# Mutating an antibody Fv against a STAS domain-containing protein

The starting design was an antibody Fv docked across helices and neighbouring loops of a STAS domain-containing protein from Streptosporangiales. All structures and binding effects here were computed, not measured, and may be mistaken.

Target: MYDRRPPRSRMTFETDDRARVTLVSHPFGLRITGEIDRGNRHLLAGALTWALLAGSHDIRLDLSGLTFIDVAGMRLIVTAAARLSSDREVILDPISPAVRRVLSLTGWDQAPGLRVCS

Starting Fv: VH: EVQLLESGGDLIQPGGSLRLSCAASGVTLSDYFMSWVRQAPGKGLEWVSIILDADITRYADSVKGRFTISRDNSKNTLYLQMHSLRAEDTAVYYCARENKRSSMDVWGKGTTVTVSS VL: DIVMTQSPSFLSASVGDRVTITCRASQGIDNDLAWYQQKPGKAPKLLIQADGTLHSGVPSRFSGSGSGTEFTLTISSLQPEDFATYYCQQAYGQSTTFGQGTKVEIK

A model of the two together, with the target as the first chain:
């Protein structure tokens, strides 16, 4: 579990050879780039868990550089949104074509606690 | 090398049933979105169905309720179960892998279904 | 369903010509459009990916452009192996749809 200190802008949180997760401030959230699949979904899960626990703000996800995500990866984001208190949201801003593809095919753009910005 | 091979196409009467298979090698099918796409003689391409990881499925309106896409991960094989076949279902049926850029980059050679009385 | 309409349906051209094929969507689809080439008796072959990039191994004379509702496939200098039928395909909606195809023939 990560330290609850205020995050510094652009700190890299989680990474492997195919994906990078960066902590972002102002607004609070994460930037996720690369590809998320069964081999590295645990990195996304860890980062989301940290973001859930790190504060009381909305969690904004910059997914513009996320070139691939599978349904199981998207489910991690949707589940994180559902676990937030009612005064918080997970905000997908912006999304990538890959994210749009999965949201369209699943219909999860309307999931509780989730807001999708194009 | 990724290869897809369809089988199970046949001549069948209207109202009949067939199951098409798509055997994959060089790739784990459960890692990718997989589609069936068909092409009637002399016509264009028509998407039929897609299966995602976690077995979420979508169908073209023209086949909804009659066709079922499925996957057997232990055999690395995609299926299309077809019921209540009609003359307009006559086509070459391709299976295709959707790559990580939402595009069908690997196609099988197709299997022919002819629905005729 | 998102209807994809290609123009022209047929195109007659000579080797060396610049060829342009247009695909129009019935609603906005951002950039989520792929292009395929198909030769008689063969499966389609991916040319331009739904993110607008050229697929691996496809010659650089092929390019895609456009956004929203209007998209163009361009072949900068037609080669003998480019005589084929070309399809656009949207990857935006819950259903996938193809254009009706454009056949490029020898003039």
């Amino acid at each position: 579990m990560y330290d609850r200190r205020p995050p510094r802008s652009r700190m890299t949180f989680e990474t492997d050879d195919r994906a990078r997760v960066t902590l972002v401030s102002h607004p609070f959230g994460l930037r996720i780039t690369g590809e998320i699949d069964r081999g590295n979904r645990h990195l996304l899960a860890g980062a989301l868990t940290w973001a859930l626990l790190a504060g009381s703000h909305d969690i904004r996800l910059d997914l513009s550089g996320l070139t691939f995500i599978d349904v199981a990866g998207m489910r991690l984001i949707v589940t994180a949104a559902a676990r937030l208190s009612s005064d918080r949201e997970v905000i997908l801003d912006p999304i990538s074509p890959a994210v749009r593809r999965v949201l369209s095919l699943t219909g999860w753009d309307q999931a509780p606690g989730l807001r999708v910005c194009s | 090398e990724v290869q897809l091979l369809e089988s199970g196409g046949d001549l069948i009467q209207p109202g009949g049933s067939l199951r098409l298979s798509c055997a994959a090698s060089g790739v784990t099918l459960s890692d990718y979105f997989m589609s069936w796409v068909r092409q009637a003689p002399g016509k264009g391409l028509e998407w039929v169905s897609i299966i995602l990881d976690a077995d979420i499925t979508r169908y073209a309106d023209s086949v909804k309720g009659r066709f079922t896409i499925s996957r057997d991960n232990s055999k690395n094989t995609l299926y299309l179960q077809m019921h209540s076949l009609r003359a307009e279902d006559t086509a070459v049926y391709y299976c295709a892998r959707e790559n990580k850029r939402s595009s069908m980059d690997v196609w099988g050679k197709g299997t022919t279904v002819t629905v005729s009385s | 369903d998102i209807v994809m309409t290609q123009s022209p349906s047929f195109l007659s051209a000579s080797v060396g010509d610049r060829v342009t094929i247009t695909c129009r969507a019935s609603q906005g689809i951002d950039n989520d459009l792929a292009w395929y080439q198909q030769k008689p008796g063969k499966a389609p072959k991916l040319l331009i990916q739904a993110d607008g990039t050229l697929h691996s191994g496809v010659p650089s004379r092929f390019s895609g452009s456009g956004s929203g509702t209007e998209f163009t496939l361009t072949i900068s200098s037609l080669q003998p192996e480019d005589f084929a039928t070309y399809y656009c395909q949207q990857a935006y909606g819950q259903s996938t749809t193809f254009g009706q195809g454009t056949k490029v023939e020898i003039k």

Numbering runs sequentially along each chain. Heavy F33, I50, L52 and R58 gathered around a hydrophobic patch formed by target V71, V102 and L105. Salt bridges surrounded it: heavy D31 to target R38, heavy E98 to target R101, heavy K100 to target E35 and D37, and light D30 and D32 to target R100.

## Trial 1: heavy 30, light 92

The mutations were S to Q at heavy position 30 and Y to T at light position 92. This variant was predicted to be a better binder than the start, and became the running best.

In CDR-H1, either residue at heavy 30 only grazed target R38. In CDR-L3, light Y92 had packed against target R100 and hydrogen bonded through its backbone to target S104, whereas threonine made no lasting contact. Elsewhere, heavy A54 met target V71 and the light A91 backbone bonded to target R101, but other contacts disappeared. These shifts did not clearly explain the gain.

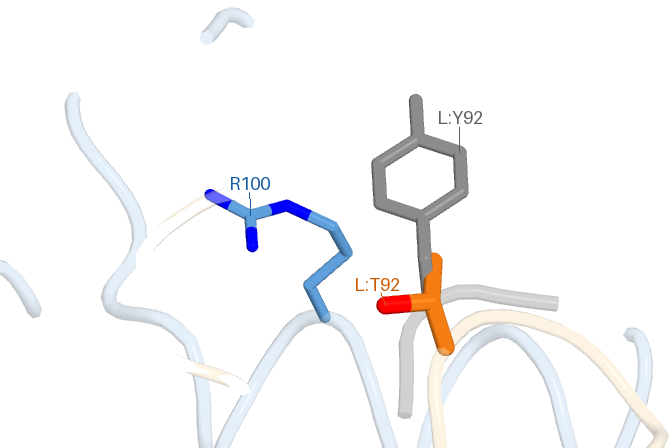
Light Y to T at position 92 beside target R100, with the old side chain gray, the new one orange and the target blue. These views use one predicted model apiece and draw its polar contacts as dashes; the text counts only contacts that most of the models share.

## Trial 2: heavy 50 and 102, light 91

This trial combined I to F at heavy position 50, S to R at heavy position 102 and A to I at light position 91. Predicted affinity was essentially unchanged, so none was kept.

All three larger side chains found something to lean on: heavy F50 on target L105, heavy R102 on target A98, and light I91 on target R101, replacing a backbone hydrogen bond. Extra packing evidently did not guarantee a benefit.

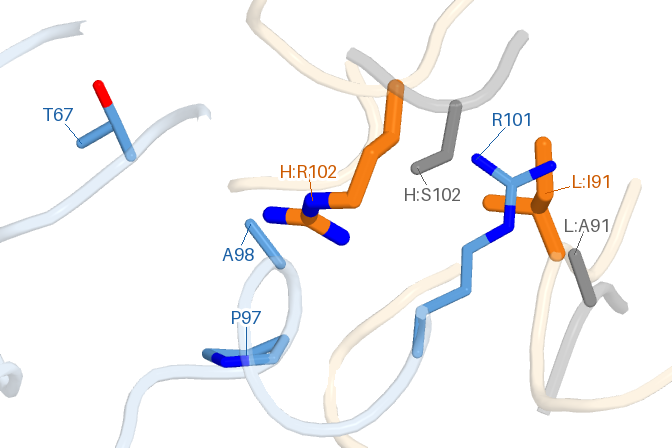
Heavy S to R at position 102 and light A to I at position 91, with target T67, P97, A98 and R101.

## Trial 3: heavy 28, 56 and 100

The heavy chain took T to I at position 28, I to H at position 56 and K to M at position 100. According to the prediction, this made it far worse at holding the target, and the set was dropped.

In CDR-H3, methionine packed against target E35 and F68 but could not keep lysine's salt bridge to target D37, a plausible cost. However, heavy 56 also moved from target V71 to T106 and W108, and heavy D53 lost its hydrogen bond to the target V71 backbone. Heavy 28 stayed peripheral.

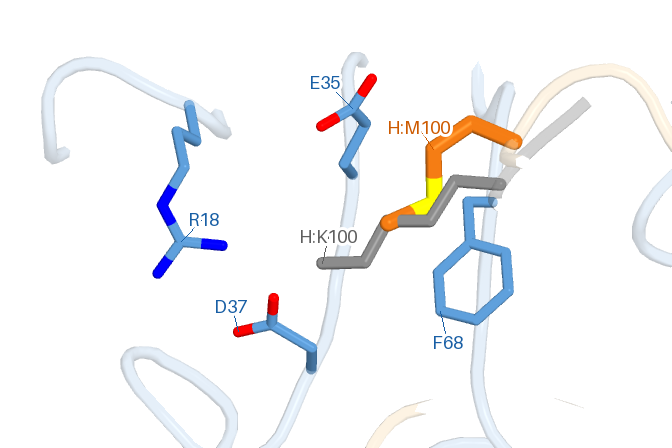
Heavy K to M at position 100, with target R18, E35, D37 and F68.

## Trial 4: heavy 100, light 92

Here K to R at heavy position 100 accompanied T back to Y at light position 92. The variant was modelled as about as good a binder as the running best, which stayed in place.

Arginine bridged both target E35 and D37, where lysine had reached only D37. Tyrosine recovered its contacts with target R100 and S104, though light Q94 lost its bond to the S104 backbone.

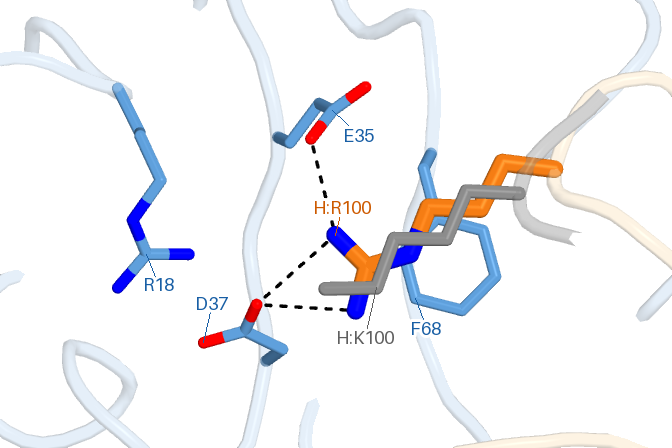
Heavy K to R at position 100, with target R18, E35, D37 and F68.

## Trial 5: heavy 58

The sole mutation was R to V at heavy position 58, in CDR-H2. Predicted affinity fell, and arginine was retained.

Both side chains packed against target L105, but only arginine hydrogen bonded to its backbone. Valine is short and has no side-chain donor, so that missing bond was the likely cost.

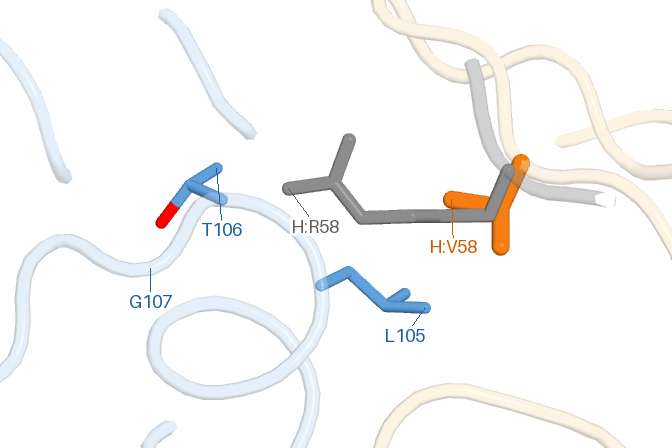
Heavy R to V at position 58, with target L105, T106 and G107.

## Trial 6: heavy 100

K to R at heavy position 100 was tried alone. By the prediction, it left the Fv no better or worse at holding the target, and it was not adopted.

Arginine again paired with target E35 and D37 and rested on F68. Lysine already supplied a positive charge there, which may explain why another salt bridge added little. Comparison with trial 4 also suggested that tyrosine and threonine were similarly acceptable at light 92.

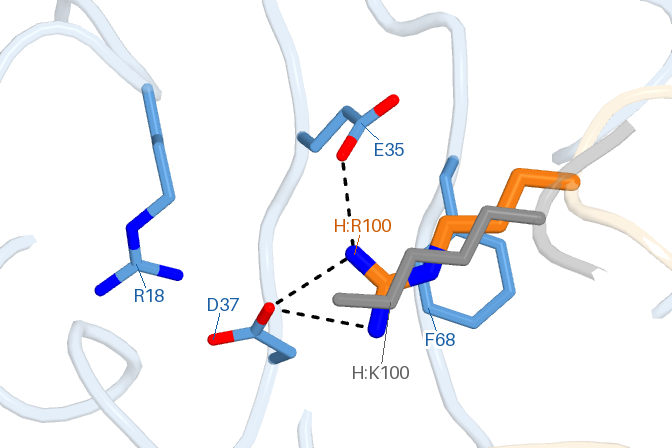
Heavy K to R at position 100, near target R18, E35, D37 and F68.

## Trial 7: heavy 33 and 53, light 30

The mutations were F to E at heavy position 33, D to Q at heavy position 53 and D to Y at light position 30. The variant was predicted to be a far worse binder than the running best and was discarded.

It had no reliable docked structure, so only the old contacts offered clues. Heavy F33 had packed against target D70 and V102, an unpromising place for a negative charge. Heavy D53 had bonded to the backbone of target V71 and A72, while light D30 had only brushed target P97 and R100.

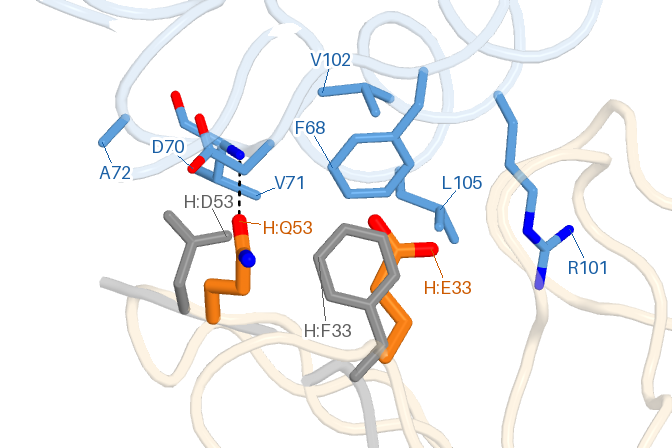
Heavy D to Q at position 53 and F to E at position 33, with target F68, D70, V71, A72, R101, V102 and L105.

## Trial 8: heavy 30 and 100, light 91

This trial combined Q back to S at heavy position 30, K to R at heavy position 100 and A to I at light position 91. Predicted affinity improved, and all three entered the running best.

Heavy 30 remained marginal, arginine bridged target E35 and D37, and light 91 kept its backbone bond to target R101. Heavy F33 shifted from target V102 onto V71 and L105, perhaps a better seat. Arginine alone had been neutral, so the gain could have come from either other mutation or from the combination.

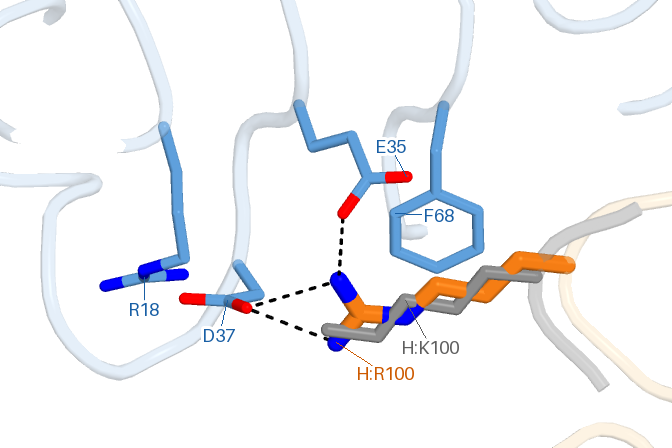
Heavy K to R at position 100, shown with target R18, E35, D37 and F68.

## Trial 9: heavy 33, light 94

F to D at heavy position 33 came with Q to N at light position 94. The prediction had this pair making the Fv far worse at holding the target, and neither was kept.

The complex could not be modelled with confidence. Aspartate removed the ring that had covered target V71 and L105, and burying a charge there would be costly. Asparagine, shorter than glutamine, might also have missed the target S104 backbone and L105.

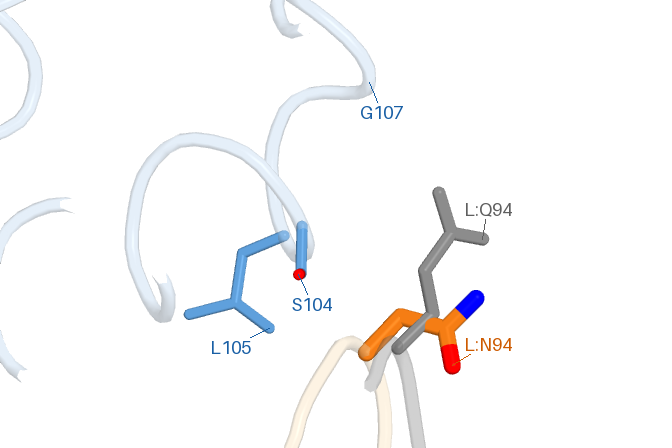
Light Q to N at position 94, with target S104, L105 and G107.

## Trial 10: heavy 31 and 100

The heavy chain took D to Y at position 31 and R to T at position 100. This was computed to be a far worse binder than the running best and was set aside.

Tyrosine packed against and hydrogen bonded to target R38, while threonine did the same with target E35. Both replaced salt bridges, however. Neutral hydrogen bonds apparently substituted poorly, even with heavy R101 stepping in to pair with target E35.

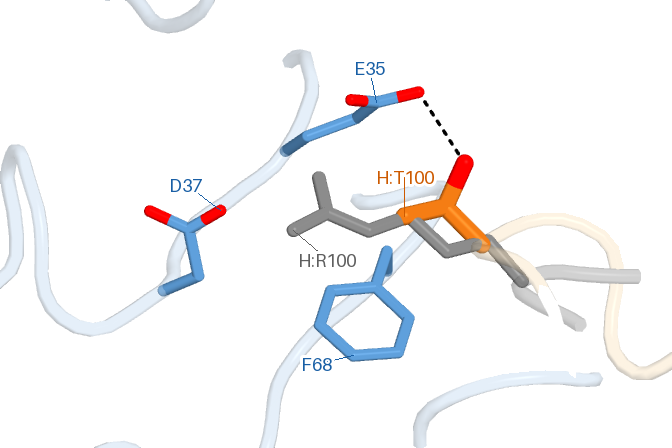
Heavy R to T at position 100, with target E35, D37 and F68.

## Trial 11: heavy 31 and 52

The mutations were D to N at heavy position 31 and L to F at heavy position 52. Predicted affinity dropped sharply, and both were rejected.

Asparagine resembles aspartate without the charge, and it lost hold of target R38. Phenylalanine touched only target V71, where leucine had spanned V71 and L105. Either loss could have mattered.

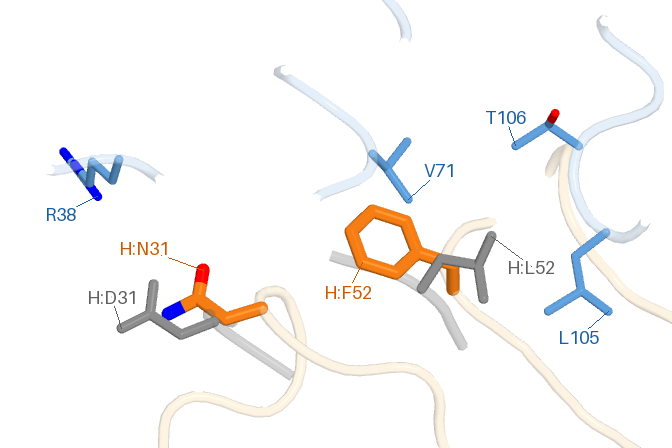
Heavy L to F at position 52 and D to N at position 31, with target R38, V71, L105 and T106.

## Trial 12: heavy 50, 52 and 53

Heavy CDR-H2 received I to D at position 50, L to F at position 52 and D to P at position 53. According to the prediction, the Fv became far worse at holding the target, so the running best stood.

No dependable binding pose emerged. Heavy I50 had only skimmed target R101, but aspartate put a charge near the hydrophobic patch. Phenylalanine may have crowded target V71 and L105, and proline could not reproduce aspartate's bonds to the target backbone.

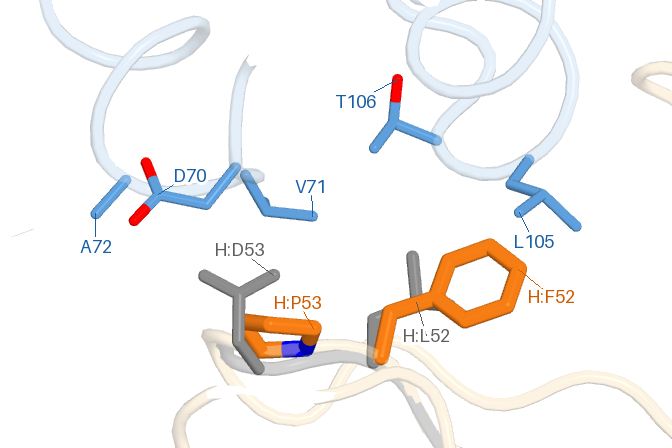
Heavy D to P at position 53 and L to F at position 52, laid onto the earlier design's pose, with target D70, V71, A72, L105 and T106.

## Trial 13: heavy 53, light 91

D to Q at heavy position 53 was paired with I to D at light position 91. The variant was predicted to be a worse binder than the running best and was not kept.

Glutamine removed the like-charge pairing with target D70 but gave up the bonds to the target V71 and A72 backbone. Light D91 gained a salt bridge to target R101. The lost bonds may have outweighed both apparent benefits, though desolvating the new aspartate could also have hurt.

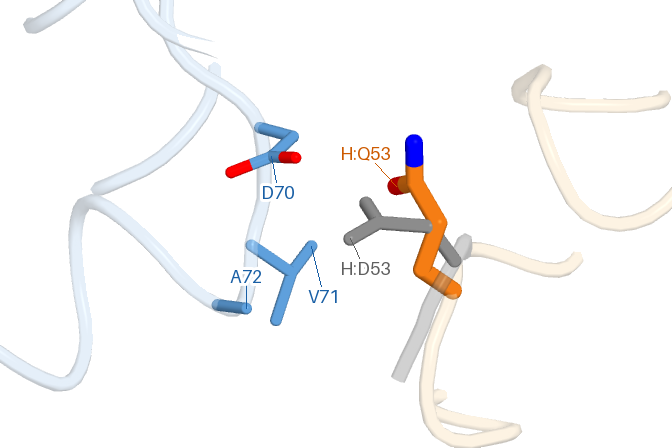
Heavy D to Q at position 53, with target D70, V71 and A72.

## Trial 14: light 91

The only mutation was I to H at light position 91. Predicted affinity improved, making this the running best.

Histidine kept the backbone hydrogen bond to target R101 and added packing against it. A flat, polar ring can suit an arginine neighbour, which may explain the gain despite heavy D53 and R58 each losing a bond to the target backbone.

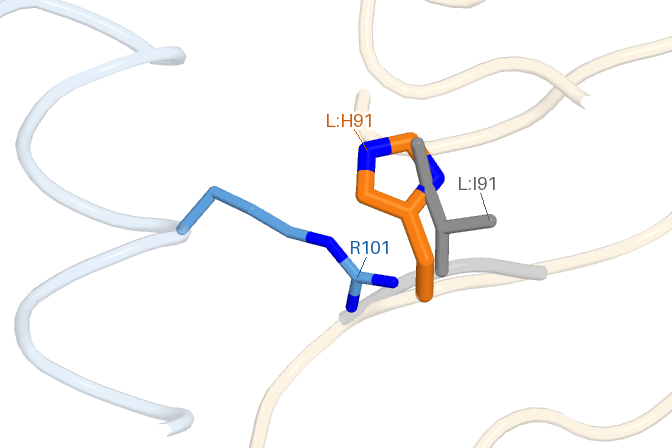
Light I to H at position 91, beside target R101.

## What this target wants from a binder

The best design came from trial 14. It carried K to R at heavy position 100, A to H at light position 91 and Y to T at light position 92. It was predicted to bind far better than the start, with a confidently modelled interface.

Final Fv: VH: EVQLLESGGDLIQPGGSLRLSCAASGVTLSDYFMSWVRQAPGKGLEWVSIILDADITRYADSVKGRFTISRDNSKNTLYLQMHSLRAEDTAVYYCARENRRSSMDVWGKGTTVTVSS VL: DIVMTQSPSFLSASVGDRVTITCRASQGIDNDLAWYQQKPGKAPKLLIQADGTLHSGVPSRFSGSGSGTEFTLTISSLQPEDFATYYCQQHTGQSTTFGQGTKVEIK

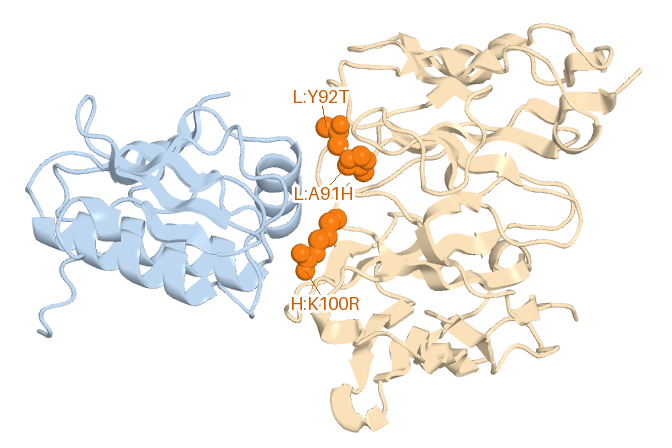
The final complex, with the target pale blue, the binder pale orange and side chains differing from the start as orange spheres.

The predictions favored hydrophobic cover for target V71 and L105, supplied by heavy F33, I50 and L52. Around it, they favored matched charges: aspartate at heavy 31 for target R38, and lysine or arginine at heavy 100 for target E35 and D37. Heavy E98 paired with target R101, and light D30 and D32 with target R100, though their contributions were never isolated.

The clearest single-position preferences were arginine over valine at heavy 58 and histidine over isoleucine at light 91. Heavy D53 and light Q94, both bonded to the target backbone, also looked worth keeping.

The predictions disfavored acids at the hydrophobic patch, phenylalanine at heavy 52, and neutral residues at heavy 31 or 100. Those warnings came from combined mutations, so each one's individual cost remained uncertain.